Engineer: The target is flagellar assembly protein H from Eubacteriales, possibly just one domain of it: MPTFGEAMMEVMEYEAKQKYLAIGKDEGKKEGRIEGLIEGRIEGREEEKVNGILKMAEVLRSLNLSQTEIIEKIQKSYSMSYDEIHMIIS

The starting minibinder is: GYLLFVAVPLKKERDEGLKVLESLRKEFGIELEPIVSIFNSGEGEDEEDDEDIQLAEILLKIPEDKAEAFKEKFKEAMSPYKTWRVKLIKLNN

Predicted structure:
Amino acid sequence: MPTFGEAMMEVMEYEAKQKYLAIGKDEGKKEGRIEGLIEGRIEGREEEKVNGILKMAEVLRSLNLSQTEIIEKIQKSYSMSYDEIHMIIS
Amino acid sequence: GYLLFVAVPLKKERDEGLKVLESLRKEFGIELEPIVSIFNSGEGEDEEDDEDIQLAEILLKIPEDKAEAFKEKFKEAMSPYKTWRVKLIKLNN
């Protein structure tokens, strides 16, 4: 049979383990959320979006549209601000 | 020219990244200001908000002759941080 001191040590070890497991679960959830937020954004997704915008602007310029008209038409195809598109195509 | 694209999921890293970008813009003589897009998590109402996490995308147009040096200096200055990403995208206009 455990002594009082042995029983207290077992309780303290159990409580420390439960706290450690909870910390690890929270950190894993945070790391997964971070990884999900950046997944695909660098590896080619933004390059594909920018290249698509540049190609669309090239076509629209060949049709003699004004820069404002070009940006507004690109906005219909992309969820981007006027200023972002302007920076890309200017 | 090039588009510098920076994706930053943590607020503290974003704030440091913007400071670094401002310093480098002065060093390289780049007058154009970056565009910062902040993406709020509208998801996870049943999640506890993690006030450290907020995706930011930073865009800066950089002259072709300066782009690689700029990117490398940004990477050096931000090397203590691990979650951000940076890329140069060639602009063919």
């Amino acid at each position: 049979m455990p002594t009082f001191g042995e029983a207290m040590m077992e309780v303290m070890e159990y409580e420390a383990k439960q706290k450690y497991l909870a910390i690890g679960k929270d950190e894993g959830k945070k790391e997964g959320r971070i990884e999900g937020l950046i997944e695909g954004r660098i590896e080619g997704r933004e390059e594909e979006k920018v290249n698509g915008i540049l190609k669309m602007a090239e076509v629209l310029r060949s049709l003699n549209l004004s820069q404002t008209e070009i940006i507004e038409k690109i906005q219909k195809s992309y969820s981007m601000s006027y200023d972002e598109i302007h920076m890309i195509i200017s | 020219g090039y588009l510098l694209f920076v994706a930053v999921p943590l607020k503290k890293e974003r704030d440091e990244g913007l400071k670094v970008l401002e310093s480098l813009r002065k060093e390289f003589g780049i007058e154009l200001e970056p565009i910062v897009s902040i993406f709020n998590s509208g998801e996870g109402e049943d999640e506890e908000d993690d006030e450290d996490i907020q995706l930011a995308e930073i865009l800066l147009k950089i002259p072709e002759d300066k782009a690689e040096a700029f990117k490398e200096k940004f990477k050096e200055a931000m090397s203590p941080y691990k979650t951000w990403r940076v890329k140069l995208i060639k602009l063919n206009n």

Analyst: All structures and binding outcomes here are predictions from a modeled interface, not measurements.

Engineer: With that minibinder as the template, what do Ser37→His and Ile53→Glu do?

Analyst: The mutant is a poorer predicted binder, so the template stays. Ser37 only grazes target Glu84, while loop residue Ile53 rests against target Lys30, Arg33 and Ile34. Putting a charge in place of that nonpolar contact may be costly, but the mutant cannot be placed reliably on the target, so its contacts are unknown.

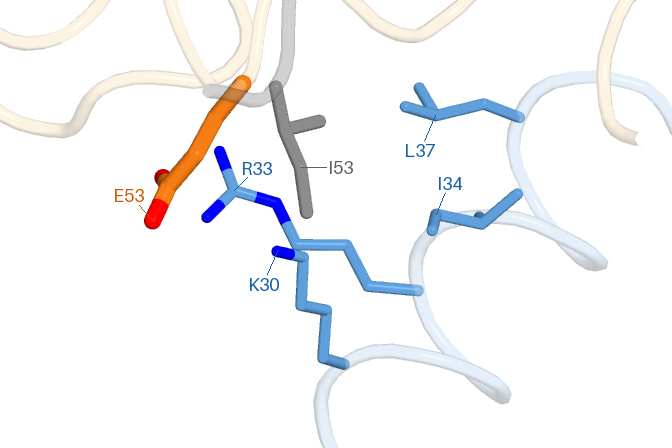
Ile53→Glu is overlaid on the template's pose near target Lys30, Arg33, Ile34 and Leu37, with the old side chain gray, the new one orange and target residues blue. Here and below, any dashes link polar atoms that lie close in one sampled model; a bond that most other predictions lack is treated as absent in the text.

Engineer: What about Pro9→Ala, Ser41→Ala and Leu59→Arg?

Analyst: These are expected to enhance affinity, and all three enter the template. On strand 3, Leu59 simply lies against target Glu84, whereas arginine forms salt bridges with target Glu46 and Glu84. That plausibly outweighs its closeness to the target's positive Arg41 and Lys49. The alanines give up most of Pro9's packing against target Ile34 and Ile38, and Ser41's hydrogen bond to target Arg33. No replacement can be credited separately.

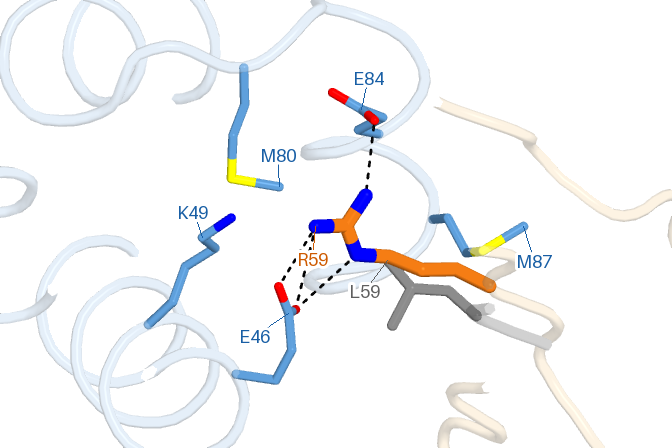
Leu59→Arg is shown with target Glu46, Lys49, Met80, Glu84 and Met87.

Engineer: How do Ile35→Val, Glu57→Pro and Arg59→Leu fare?

Analyst: They are predicted to weaken binding greatly. Val35 keeps isoleucine's neighbors, target Asp83, Glu84 and Met87. Strand 3, however, loses the salt bridges from Glu57 to target Arg41 and from Arg59 to target Glu46 and Glu84. Proline also lacks the backbone hydrogen used in strand pairing, so it may disturb the sheet.

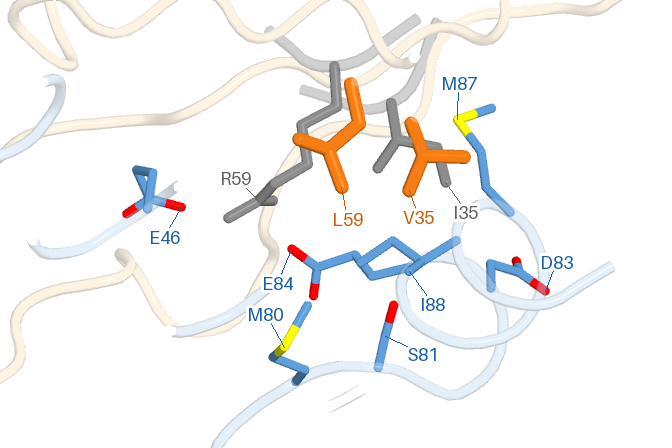
Arg59→Leu and Ile35→Val appear with target residues including Glu46, Asp83, Glu84 and Met87.

Engineer: And Leu4→Phe, Ile35→Arg and Glu57→Leu?

Analyst: The calculation strongly disfavors this mutant. Phe4, on strand 1, keeps the contact with target Met87 and adds target Ile88. Arg35, on strand 2, touches the same residues as isoleucine but forms no salt bridge with target Asp83 or Glu84. Leu57 still meets target Glu46 but cannot pair with target Arg41. An unpartnered charge and a lost salt bridge could both contribute.

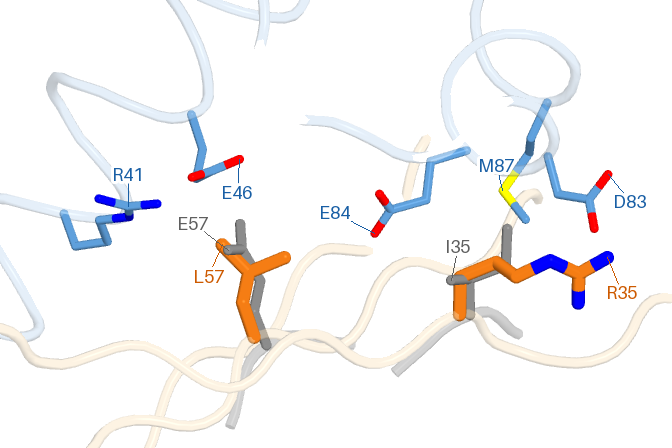
Ile35→Arg and Glu57→Leu are drawn with target Arg41, Glu46, Asp83, Glu84 and Met87.

Engineer: What happens with Val8→Ile and Glu43→Phe?

Analyst: This is a better predicted binder and becomes the template. On strand 1, Ile8 retains valine's contacts with target Ile38, Arg41 and Ile42 and also reaches target Glu46. Loop position 43 trades a backbone hydrogen bond to target Arg33 for packing against target Lys17 and Leu37. Binder Arg59 also no longer sits close to target Arg41. Fuller packing may explain the gain, though the two replacements are not separated here.

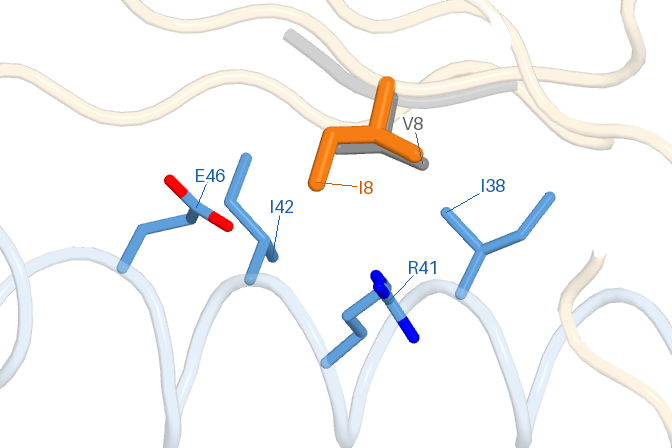
Val8→Ile is shown beside target Ile38, Arg41, Ile42 and Glu46.

Engineer: How does the template respond to Lys19→Arg, Phe43→Gly and Glu57→Pro?

Analyst: They are expected to reduce affinity sharply. Position 19, in the binder's first helix, has no lasting target contact either way. Gly43 gives up the ring's packing, Pro57 no longer touches target Glu46, and binder Ile8 loses target Arg41. Proline distorting strand 3 is a reasonable suspect, but it is not isolated.

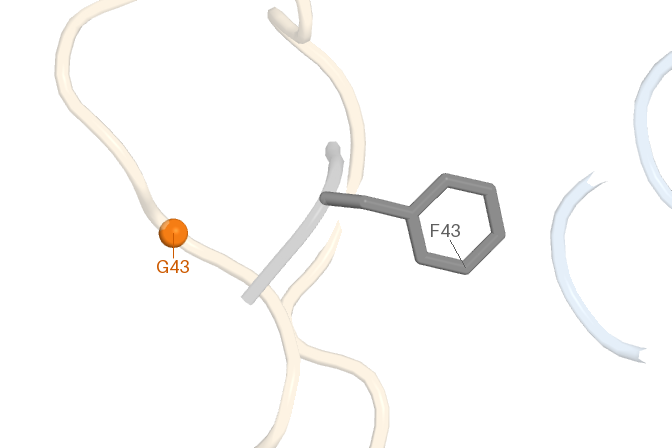
Phe43→Gly is shown with the old binder overlaid on the new pose and no target residue near enough to draw.

Engineer: What about Leu4→Gln, Phe39→Gly and Asp46→Val?

Analyst: That mutant is a far poorer predicted binder, with no dependable bound arrangement. In the template, Leu4 touches target Met87, Phe39 on strand 2 lies against target Arg41, and loop residue Asp46 has no stable target partner. Glutamine makes a nonpolar contact polar, and glycine tends to destabilize strands, so the interface, the fold or both may suffer.

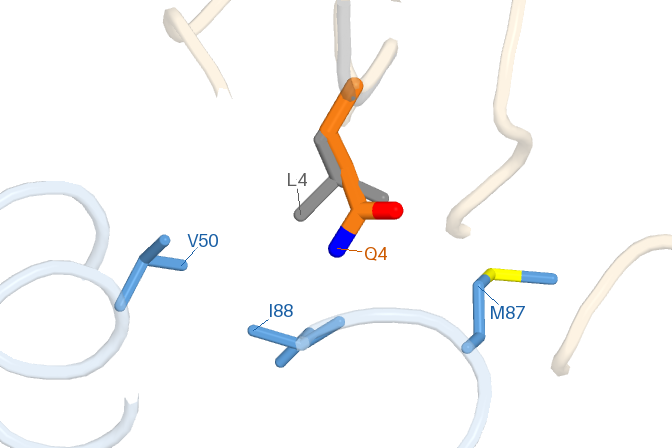
Leu4→Gln is overlaid on the template's pose near target Val50, Met87 and Ile88.

Engineer: And Phe39→Val alone?

Analyst: It is favored by the calculation and joins the template. Valine only brushes target Arg41, where phenylalanine packed against it, so the contacts do not explain the gain. Perhaps a compact, beta-branched side chain supports the strand while letting its neighbors settle against the target.

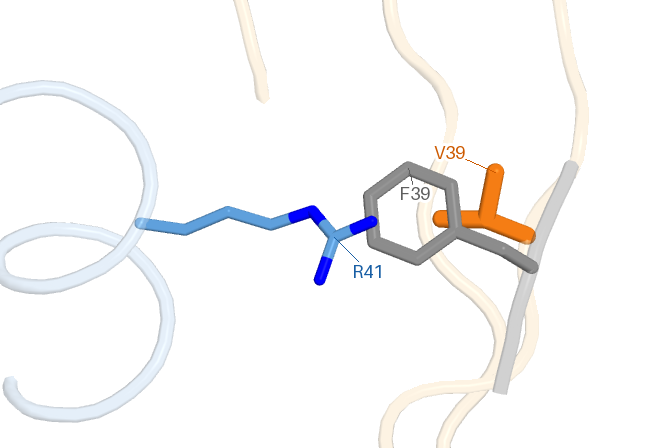
Phe39→Val appears beside target Arg41.

Engineer: What do Glu47→Asp and Arg85→Lys do?

Analyst: They are predicted to weaken binding, although both preserve charge. The shorter Asp47 loses the loop's salt bridge to target Arg33. On strand 4, Lys85 still touches target Ile38 and Ile42 but lacks arginine's bridges to target Glu35 and Glu39. Reach and the shape of the charged group seem to matter as well as its sign.

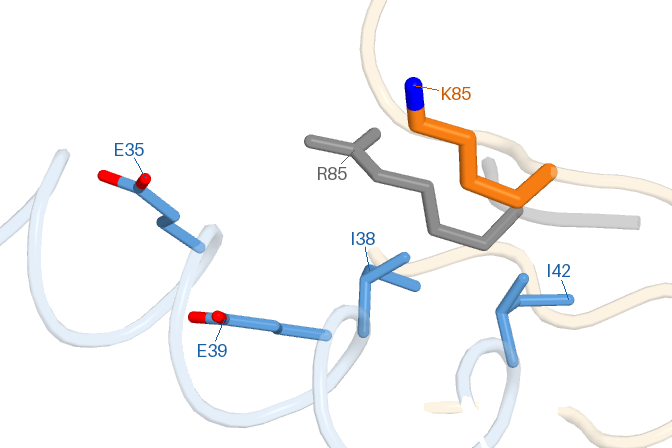
Arg85→Lys is drawn with target Glu35, Ile38, Glu39 and Ile42.

Engineer: How about Phe43→Leu, Glu47→Asp and Lys87→Gln?

Analyst: A large reduction in affinity is expected. In the current template, Phe43 lies against target Arg33 and Ile34, and Glu47 pairs with that same arginine; neither replacement holds a contact. On strand 4, neutral Gln87 stays against target Ile42 but forfeits lysine's salt bridges to target Glu43 and Glu47. Losing charge pairs in two regions probably adds up.

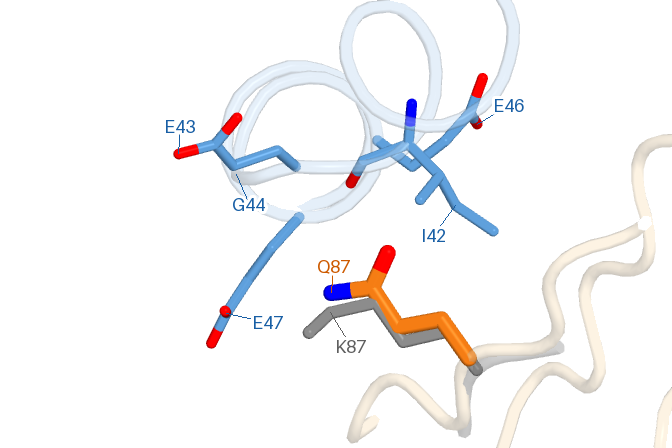
Lys87→Gln is shown with target residues including Ile42, Glu43, Glu46 and Glu47.

Engineer: What comes of Leu4→Tyr, Phe43→Trp and Arg85→Asn?

Analyst: The combination is heavily disfavored by the calculation. Tyr4 adds contact with target Val50 and a hydrogen bond to target Glu84, but binder Ser37 loses its own bond to that glutamate. Trp43 finds no steady partner. Asn85 keeps only target Ile42, giving up target Ile38 and both salt bridges, which may outweigh anything tyrosine adds.

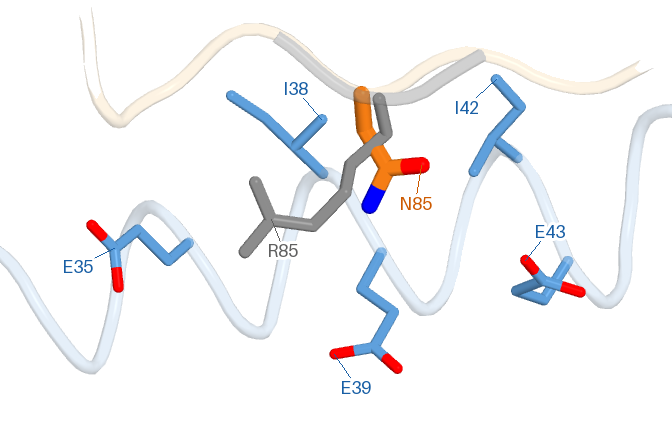
Arg85→Asn appears with target Glu35, Ile38, Glu39, Ile42 and Glu43.

Engineer: And Ala41→Tyr, Thr83→Met and Lys87→Ile?

Analyst: They make a poorer predicted binder. Both loop replacements add contacts: Tyr41 lies against target Leu37 and hydrogen-bonds to target Arg41, while Met83 reaches target Glu31, Ile34 and Glu35. But Ile87 retains only target Ile42, losing lysine's salt bridges, and binder Arg85 loses its bridge to target Glu35. Extra loop packing apparently does not make up for those pairs.

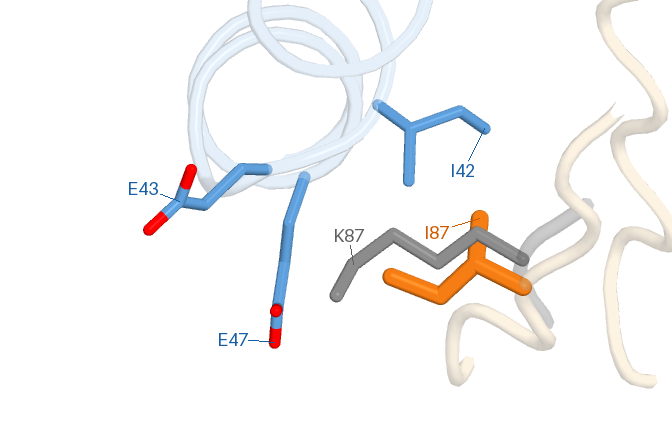
Lys87→Ile is drawn beside target Ile42, Glu43 and Glu47.

Engineer: What is the outcome for Val39→Gln with Arg85→Asn?

Analyst: The pair is expected to reduce affinity. Gln39 loses valine's faint contact with target Arg41, and Asn85 again touches only target Ile42. Being short and neutral, asparagine cannot bridge target Glu35 and Glu39. That is a likely cost, though glutamine may also suit strand 2 less well than valine.

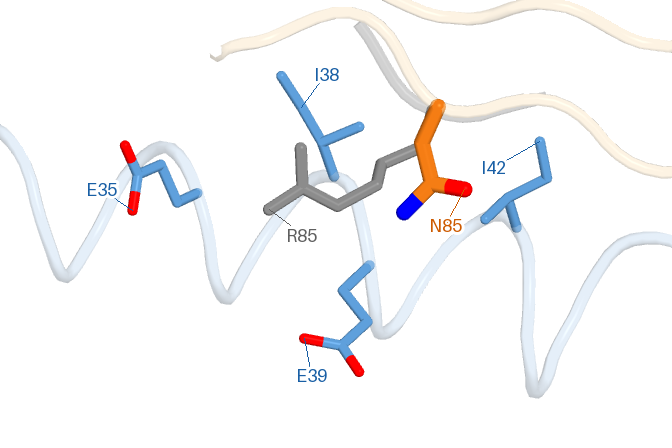
Arg85→Asn is shown near target Glu35, Ile38, Glu39 and Ile42.

Engineer: What does Phe43→Tyr do by itself?

Analyst: Predicted binding is essentially unchanged, and the template keeps phenylalanine. Tyrosine does not maintain the packing against target Arg33 and Ile34, which suggests that this loop contact contributes little.

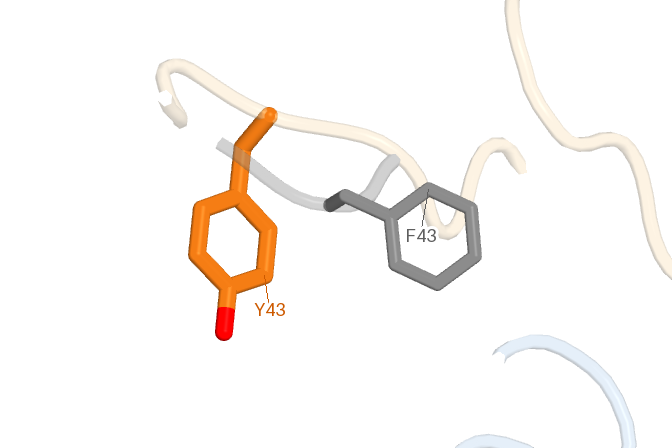
Phe43→Tyr is shown with the old binder superimposed on the new pose and no target residue within drawing range.

Engineer: And Phe43→Gly by itself?

Analyst: The calculation rates it about level with the template, which stays. The side chain and its target contacts disappear at no evident cost. In hindsight, this points toward Ile8 in the gain it shared with Phe43, and toward Pro57 in the loss it shared with Gly43, although those mutants came from earlier templates.

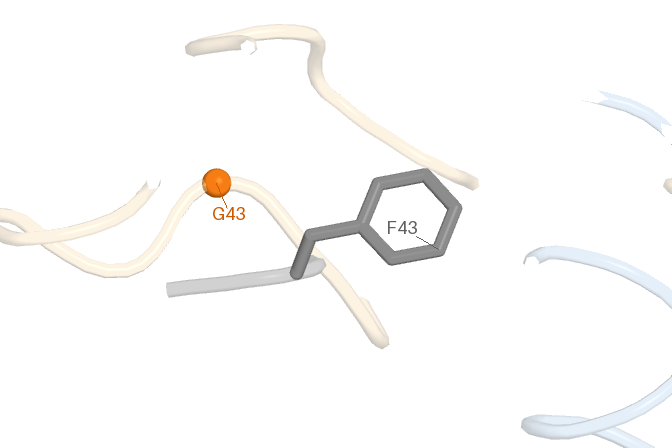
Phe43→Gly appears with the old binder laid over the new pose and no target residue close enough to show.

Engineer: How do Ile35→Val and Arg59→Leu fare as a pair?

Analyst: They are predicted to weaken binding substantially. Val35 still touches target Asp83, Glu84 and Met87. Leu59 rests against target Glu84 but loses the salt bridges to it and to target Glu46, along with contact with target Met80. The drop thus occurs even without proline at 57. Losing arginine is the likelier cause, though the smaller valine may share the blame.

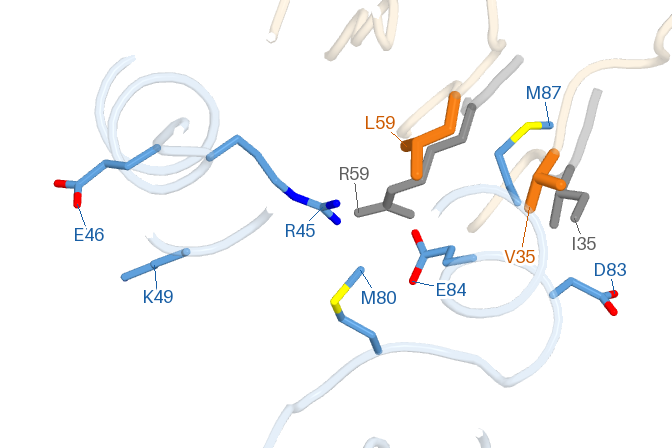
Arg59→Leu and Ile35→Val are drawn with target residues including Glu46, Met80, Asp83, Glu84 and Met87.

Engineer: Which design ranks highest overall?

Analyst: The template carrying Val8→Ile, Pro9→Ala, Phe39→Val, Ser41→Ala, Glu43→Phe and Leu59→Arg. It is a far better predicted binder than the start, with a confidently modeled interface. Its sequence is: GYLLFVAIALKKERDEGLKVLESLRKEFGIELEPIVSIVNAGFGEDEEDDEDIQLAEIRLKIPEDKAEAFKEKFKEAMSPYKTWRVKLIKLNN

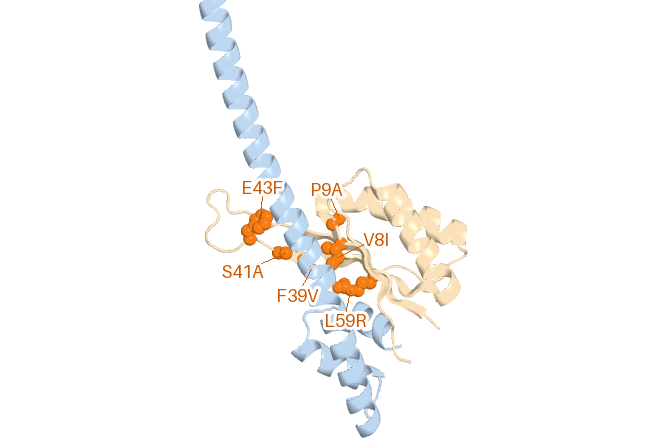
The whole final complex is shown with the target pale blue, the binder pale orange and side chains that differ from the start as orange spheres.

Engineer: So what does this target want from a binder?

Analyst: The predictions favor a sheet that presents long, positive side chains to the target's glutamates. Binder Arg59 pairs with target Glu46 and Glu84, Arg85 with target Glu35 and Glu39, and Lys87 with target Glu43 and Glu47. In the other direction, binder Glu57 and Glu47 meet target Arg41 and Arg33, respectively.

They also favor aliphatic packing alongside those pairs: binder Ile8 against target Ile38 and Ile42, and binder Leu4 and Ile35 around target Met87. Hydrogen bonds complete that patch, from binder Ser37 to target Glu84 and from binder Lys61 to the backbone of target Met87 and Ser90. At binder position 39, valine is preferred to phenylalanine, while loop position 43 tolerates tyrosine or even glycine.

The calculation disfavors mutants that shorten or neutralize the salt-bridging side chains, put proline or glycine into the strands, or place charges at binder Ile35 or Ile53. These warnings come from combined replacements, so each position's share is uncertain. Still, no mutant that gives up the salt bridges at binder position 59, 85 or 87 recovers its predicted affinity through extra packing elsewhere.